Substitutions in an antibody Fv against ribosomal protein bS16

The target was small ribosomal subunit protein bS16 from Francisella philomiragia subsp. philomiragia.

Target sequence: MVVIRMARGGAKKRPFYRIVVADKRSPRDGRFIEKLGFFNPLAKGGEERLKLDVAKAEAWLAKGAQPSDRVASLIKEAKKVA

Starting Fv, with its heavy chain (HC) and light chain (LC) each numbered sequentially: VH: QVQLQESGPGLVKPSETLSLTCTVSGFSVDDDNLHWVRQAPGKGLEWLGVISIGGNTNYNTPFTSRLTISVDTSKNQFSLKLSSVTAADTAVYYCARFDYLEFSHWGQGTLVTVSS VL: EIVLTQSPDFQSVTPKEKVTITCRASQSVYMFLHWYQQKPDQSPKLLIKHATTLASGIPSRFSGSGSGTDFTLTINSLEAEDAATYYCQQDWSKRDTFGQGTKLEIK

The two are predicted to dock like this:
């Protein structure tokens, strides 16, 4: 089963998430199939809060990839800005 | 506790502007996407539009020329203006927060009647 | 614009029976399809989010299935309190849409 999920990156005190396509059986922070973007919840100033390749995300959704609820919300957010 | 409450005149004359305010508590209006939905008597739900985080708006196609949704962060409110109304705009109007991480929240609804 | 078409518009059902309501989207909404219940003089209440996920506090007799364009809400063993109008909603596009609604009445 293919999923679209967040993978924790960055420092403990400064969480930064990669948005990735992975097999559900893969370790959370291990192998992934493709990186779609990132989410920086602590973005400030000129920092980009969300960057997501919506076209690639949609292609994976069309193949049956299952996003987490948080990733689903981020995909919709990214679509509205485009 | 999250709460949304609609307010505004219950009667509006044809050709005038319907104006409603939604007062929000339990979260800030600039932290979420905020929606207006209406329901004509005996009819189904009709999505009107959304104001997104950052102020971008998207309106249902039939309303793009008549509808304005705006936010007032200082009052923690967002509003709807629908111009050039007719009897067809008579409905219960809901403000709503569609948060599929947690819950969706709706106001209680307010009936607006368009009549001479 | 994504049109959601529900079936049936109306159904009179016997308690304890299984009820199935369908929602068809005019184009794929993937899993971005939600189900609402509305009783007379009440605001809509979320039942199912993202096609299959039961919302908090909703009885397990409710379930959702489907993806893409074809979705189903199922009530296993209908109870009298389930008499209501049911709506599907999609939020995949920039413009949300609701289905026209399905009214369930208890015999």

Every structure and outcome described here came from a model's prediction, not from an experiment.

Design 1. HC L101W was predicted to render the binder far less potent than the starting Fv, which served as the first reference. In CDR-H3, the leucine had packed against target D69 and R70. The tryptophan variant could not be placed reliably on the target, suggesting that the indole was too bulky for this site.

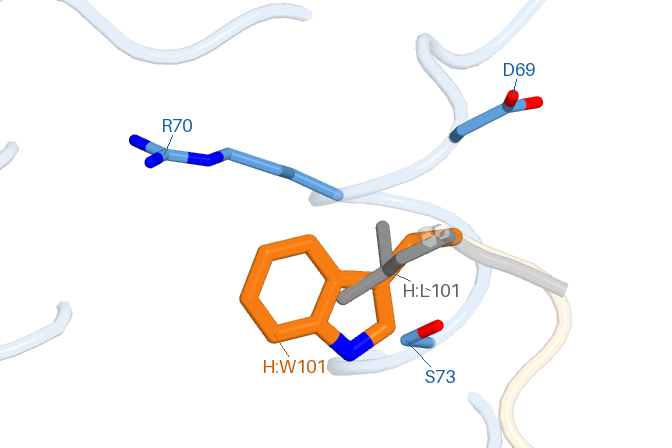
HC L101W, with the old side chain in gray, the new one in orange, and target D69, R70 and S73 in blue. Dashes in these pictures mark polar contacts in a single prediction; some don't hold up in repeat predictions, and the text doesn't count them.

Design 2. With HC Y100E, modelled binding worsened. This CDR-H3 tyrosine had only grazed target D69 and K76, and the variant had no well-defined binding mode. Glutamate may have been repelled by target D69, or the ring may have been needed to support the loop.

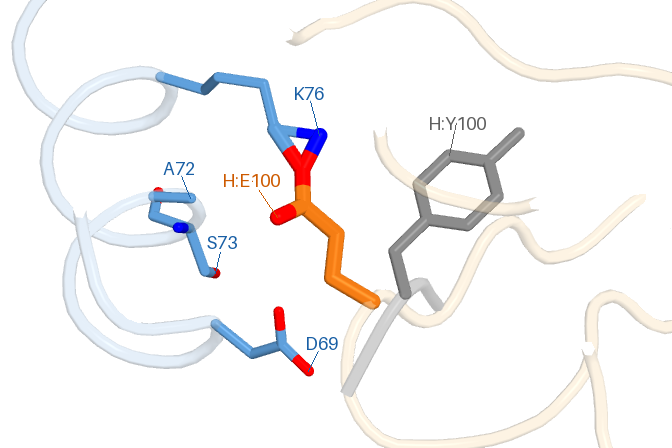
HC Y100E beside target D69, A72, S73 and K76.

Design 3. LC W92L amounted to a large predicted setback. The CDR-L3 tryptophan had lain against target E58, L61, I75 and K79, spanning two helical stretches. No dependable complex emerged with leucine, which is hydrophobic but was probably too small to cover that surface.

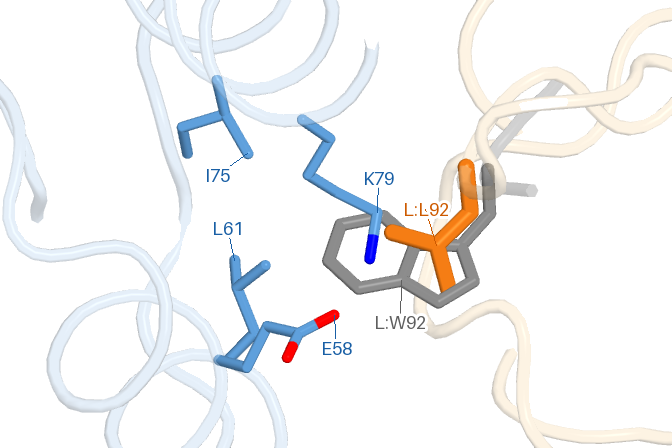
LC W92L among target E58, L61, I75 and K79.

Design 4. The LC K94S form was expected to grip the target far less tightly. The CDR-L3 lysine had rested against target K80 and donated a hydrogen bond to the backbone of A82, the target's last residue. Serine presumably lacked the reach for either contact, although the variant's placement was too uncertain to confirm this.

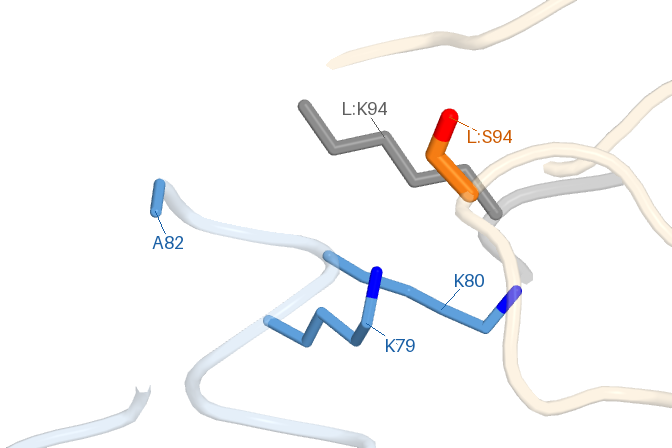
LC K94S near target K79, K80 and A82.

Design 5. LC W92Y, when placed in the reference, appeared strongly unfavorable to computed binding. No reliable arrangement replaced the tryptophan's contacts with target E58, L61, I75 and K79. An aromatic ring alone seemed insufficient, perhaps because a phenol offers less nonpolar surface than an indole.

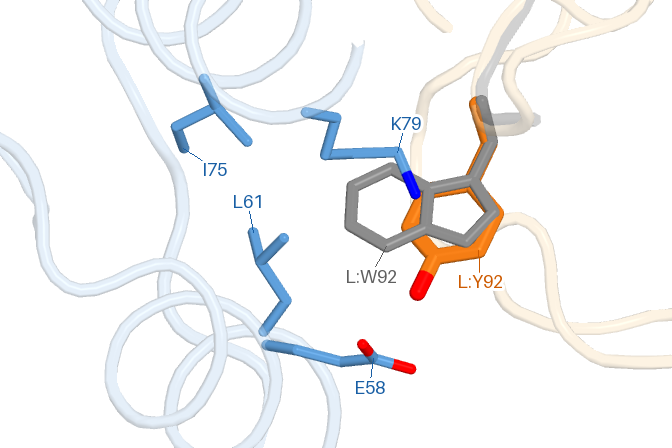
LC W92Y laid onto the reference's pose, with target E58, L61, I75 and K79.

Design 6. HC N56F made the binder far less potent in the prediction. The CDR-H2 asparagine had made only glancing contact with target K80, and the variant did not settle convincingly on the target. A large nonpolar ring may have suited this charged edge poorly.

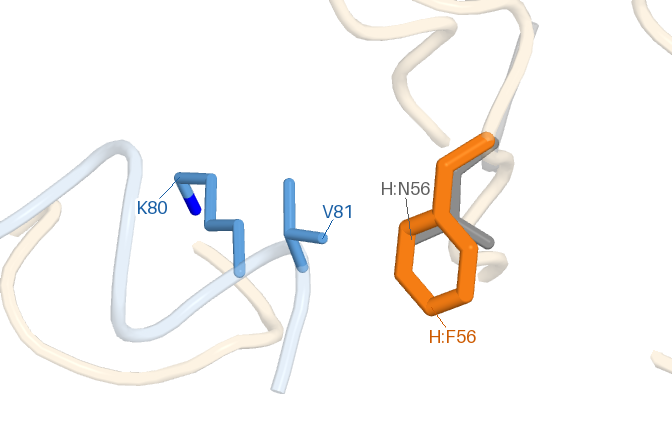
HC N56F beside target K80 and V81.

Design 7. Predicted binding with HC S52Y worsened sharply. This serine, also in CDR-H2, had just brushed target K80. The tyrosine's contacts could not be assigned with confidence, but crowding was a plausible cost of putting so large a side chain in place of so small a one.

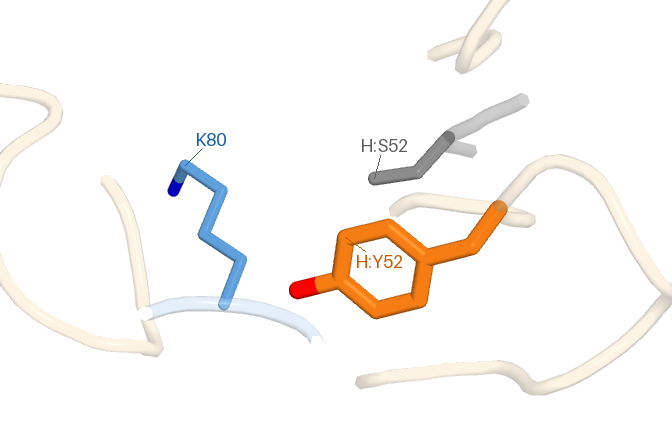
HC S52Y beside target K80.

Design 8. The computed result for LC W92P was a large setback. The tryptophan's packing against target E58, L61, I75 and K79 gave way to an ill-defined complex. Proline removes both the indole and the backbone NH, and its restricted geometry may also have distorted CDR-L3.

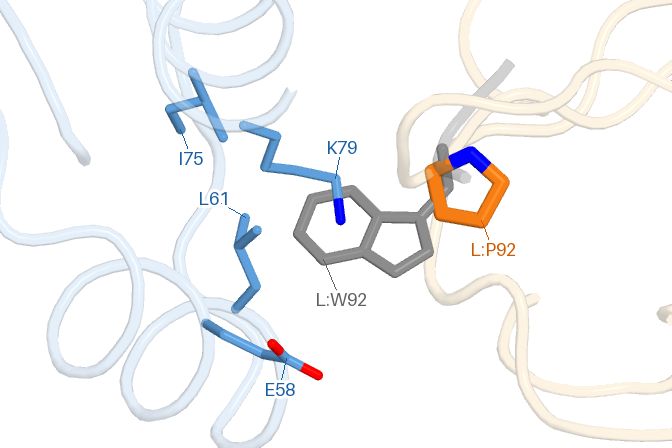
LC W92P superimposed on the reference's pose, with target E58, L61, I75 and K79.

Design 9. The HC L101I form was predicted to grip the target more tightly, and it became the reference. Isoleucine kept the leucine's packing against target D69 and R70 and also reached S73, about one helical turn along. Taken with the tryptophan variant, this suggested a site suited to a medium aliphatic side chain, where moving the branch point refined the fit.

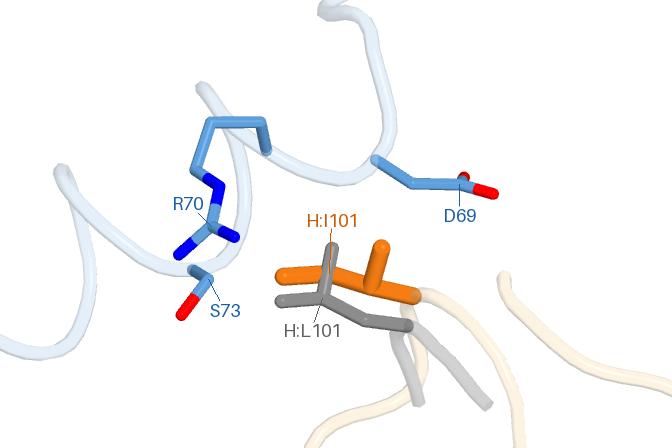
HC L101I against target D69, R70 and S73.

Design 10. HC S52D, when placed in the new reference, seemed highly unfavorable to modelled binding. Where serine had scarcely met target K80, aspartate formed a salt bridge with it. Elsewhere, however, LC Y30 lost both its hydrogen bond to target E58 and its packing against that residue. The new ion pair may have shifted the Fv at the expense of more valuable contacts.

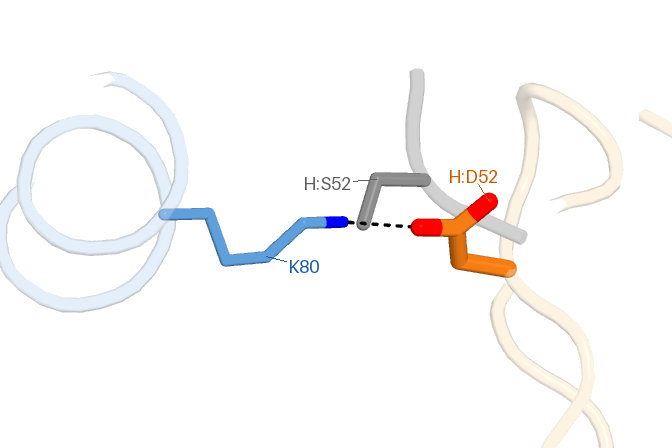
HC S52D next to target K80.

Design 11. LC Y30G was expected to leave the binder far less potent than the reference. The CDR-L1 tyrosine had hydrogen-bonded to target E58 and lain across E58, L61 and A62 on that helix. Glycine has no side chain to supply either interaction, which probably explained why no credible complex was obtained.

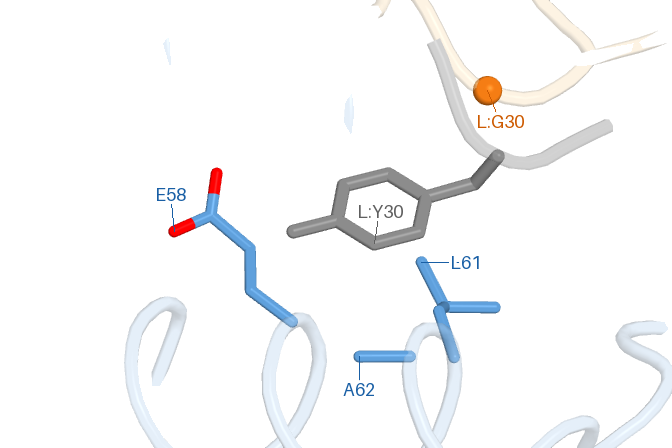
LC Y30G facing target E58, L61 and A62.

Design 12. Computed binding with HC I53P improved, and the substitution joined HC L101I in the reference. The CDR-H2 isoleucine had lightly touched target E77, whereas proline made no persistent target contact. The contacts therefore did not explain the gain, though proline may have steadied a useful loop conformation.

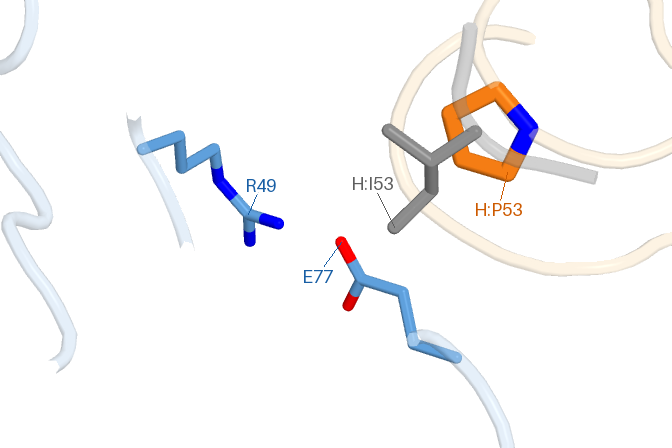
HC I53P with target R49 and E77.

Design 13. HC D31H was a predicted improvement and was carried into the reference. Neither residue at this CDR-H1 position held a steady contact with the target, and a backbone hydrogen bond between LC K94 and target K80 was lost. Removing a negative charge may have acted indirectly, but the contacts offered no explanation.

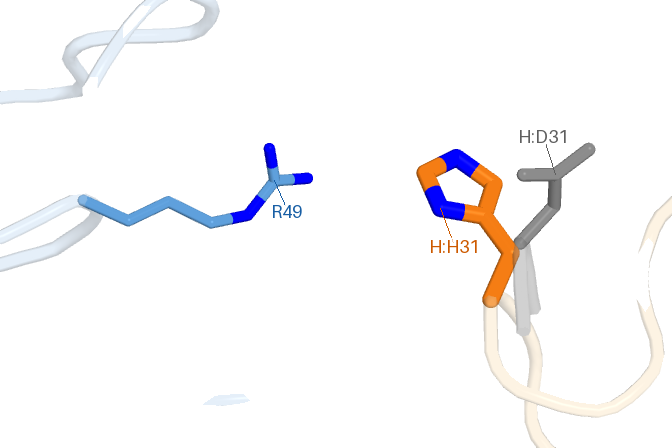
HC D31H with target R49.

Design 14. The LC W92M form gripped the target far less tightly in the model. In the reference, the tryptophan packed against target E58, L61, I75 and K79 and also made a backbone hydrogen bond to K79. The variant's position remained uncertain, and flexible methionine was probably a poor substitute for a broad, rigid ring system.

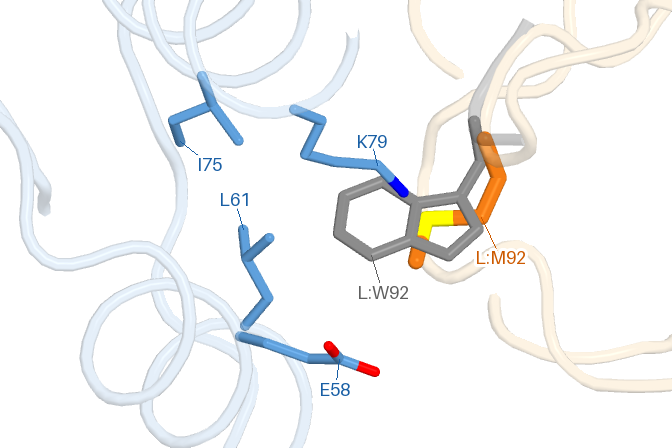
LC W92M laid onto the reference's pose, with target E58, L61, I75 and K79.

Design 15. LC Y30V appeared unfavorable to predicted binding. Valine still touched target L61 but gave up the tyrosine's contacts with E58 and A62, and LC W92 lost its packing against target I75. Target K80 gained a backbone hydrogen bond with LC K94 and a salt bridge with LC D96, which evidently did not compensate. The remaining nonpolar contact may explain why valine kept a defined complex where glycine, in an earlier reference, had not.

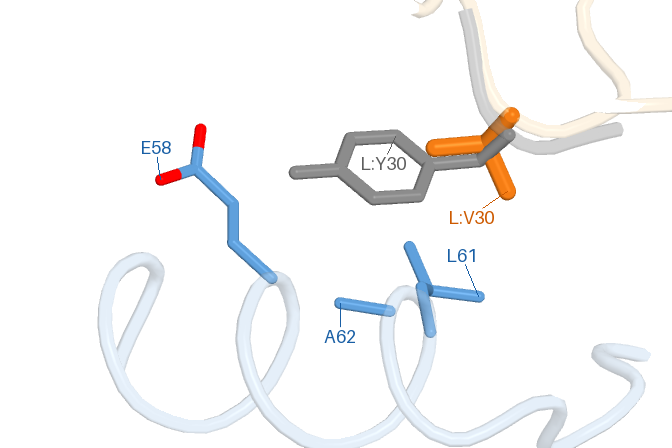
LC Y30V facing target E58, L61 and A62.

Design 16. LC W92L, now made in the updated reference, was again predicted to render the binder far less potent. Leucine retained packing against target K79 but lost the tryptophan's contacts with E58, L61 and I75, along with the backbone hydrogen bond. LC F32 came to touch target I75, while LC Y30 lost its hydrogen bond to target E58. The indole thus seemed both to cover the target and to support neighboring contacts.

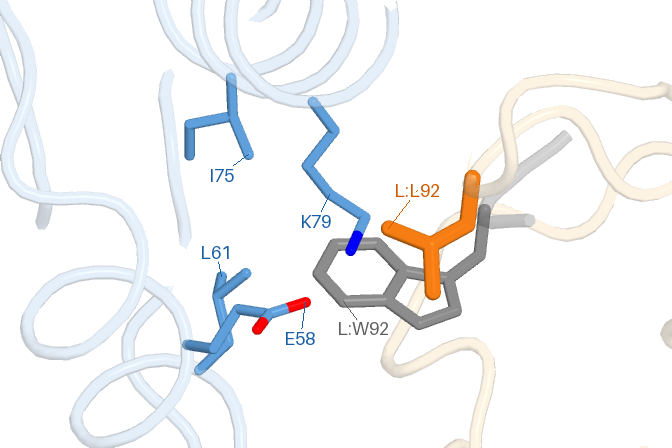
LC W92L in the updated reference, with target E58, L61, I75 and K79.

The best design overall was HC D31H + I53P + L101I, with the LC unchanged. It was predicted to bind far better than the starting Fv, and its interface was modelled with moderate confidence.

Final sequence: VH: QVQLQESGPGLVKPSETLSLTCTVSGFSVDHDNLHWVRQAPGKGLEWLGVISPGGNTNYNTPFTSRLTISVDTSKNQFSLKLSSVTAADTAVYYCARFDYIEFSHWGQGTLVTVSS VL: EIVLTQSPDFQSVTPKEKVTITCRASQSVYMFLHWYQQKPDQSPKLLIKHATTLASGIPSRFSGSGSGTDFTLTINSLEAEDAATYYCQQDWSKRDTFGQGTKLEIK

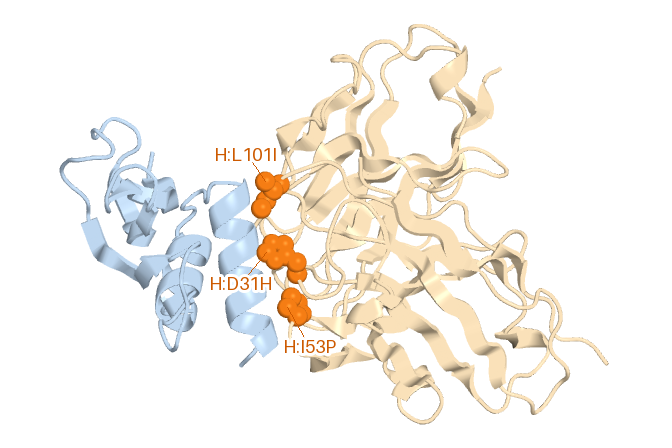
The final complex, with the target in pale blue, the binder in pale orange, and the side chains of HC D31H + I53P + L101I as orange spheres.

The predictions favored a binder that covered the target's helices with LC aromatics. LC W92 spanned target E58, L61, I75 and K79, and leucine, tyrosine, proline and methionine all fell far short of it. LC Y30 combined packing with a hydrogen bond to target E58, which neither glycine nor valine could offer. Around them, LC K49 and H50 made polar contacts with target D69, LC D91 paired with target K76, LC F32 lay against target A72 and K76, and LC M31 met target P67, though none of these positions was varied. Lysine was preferred to serine at LC 94, even though it was not among the final contacts.

On the HC, the predictions favored a medium, branched aliphatic residue at 101, ideally isoleucine, against target D69 and R70, and tyrosine over glutamate at 100. Near target K80 they favored small, neutral polar residues, namely HC S52 and HC N56, the latter hydrogen-bonded to that lysine's backbone in the final complex. HC P53 and H31 were preferred without any steady target contact. The changes to avoid were shrinking LC Y30 or W92, adding bulky rings at HC 52, 56 or 101, and gaining a salt bridge to target K80 while giving up contacts with target E58.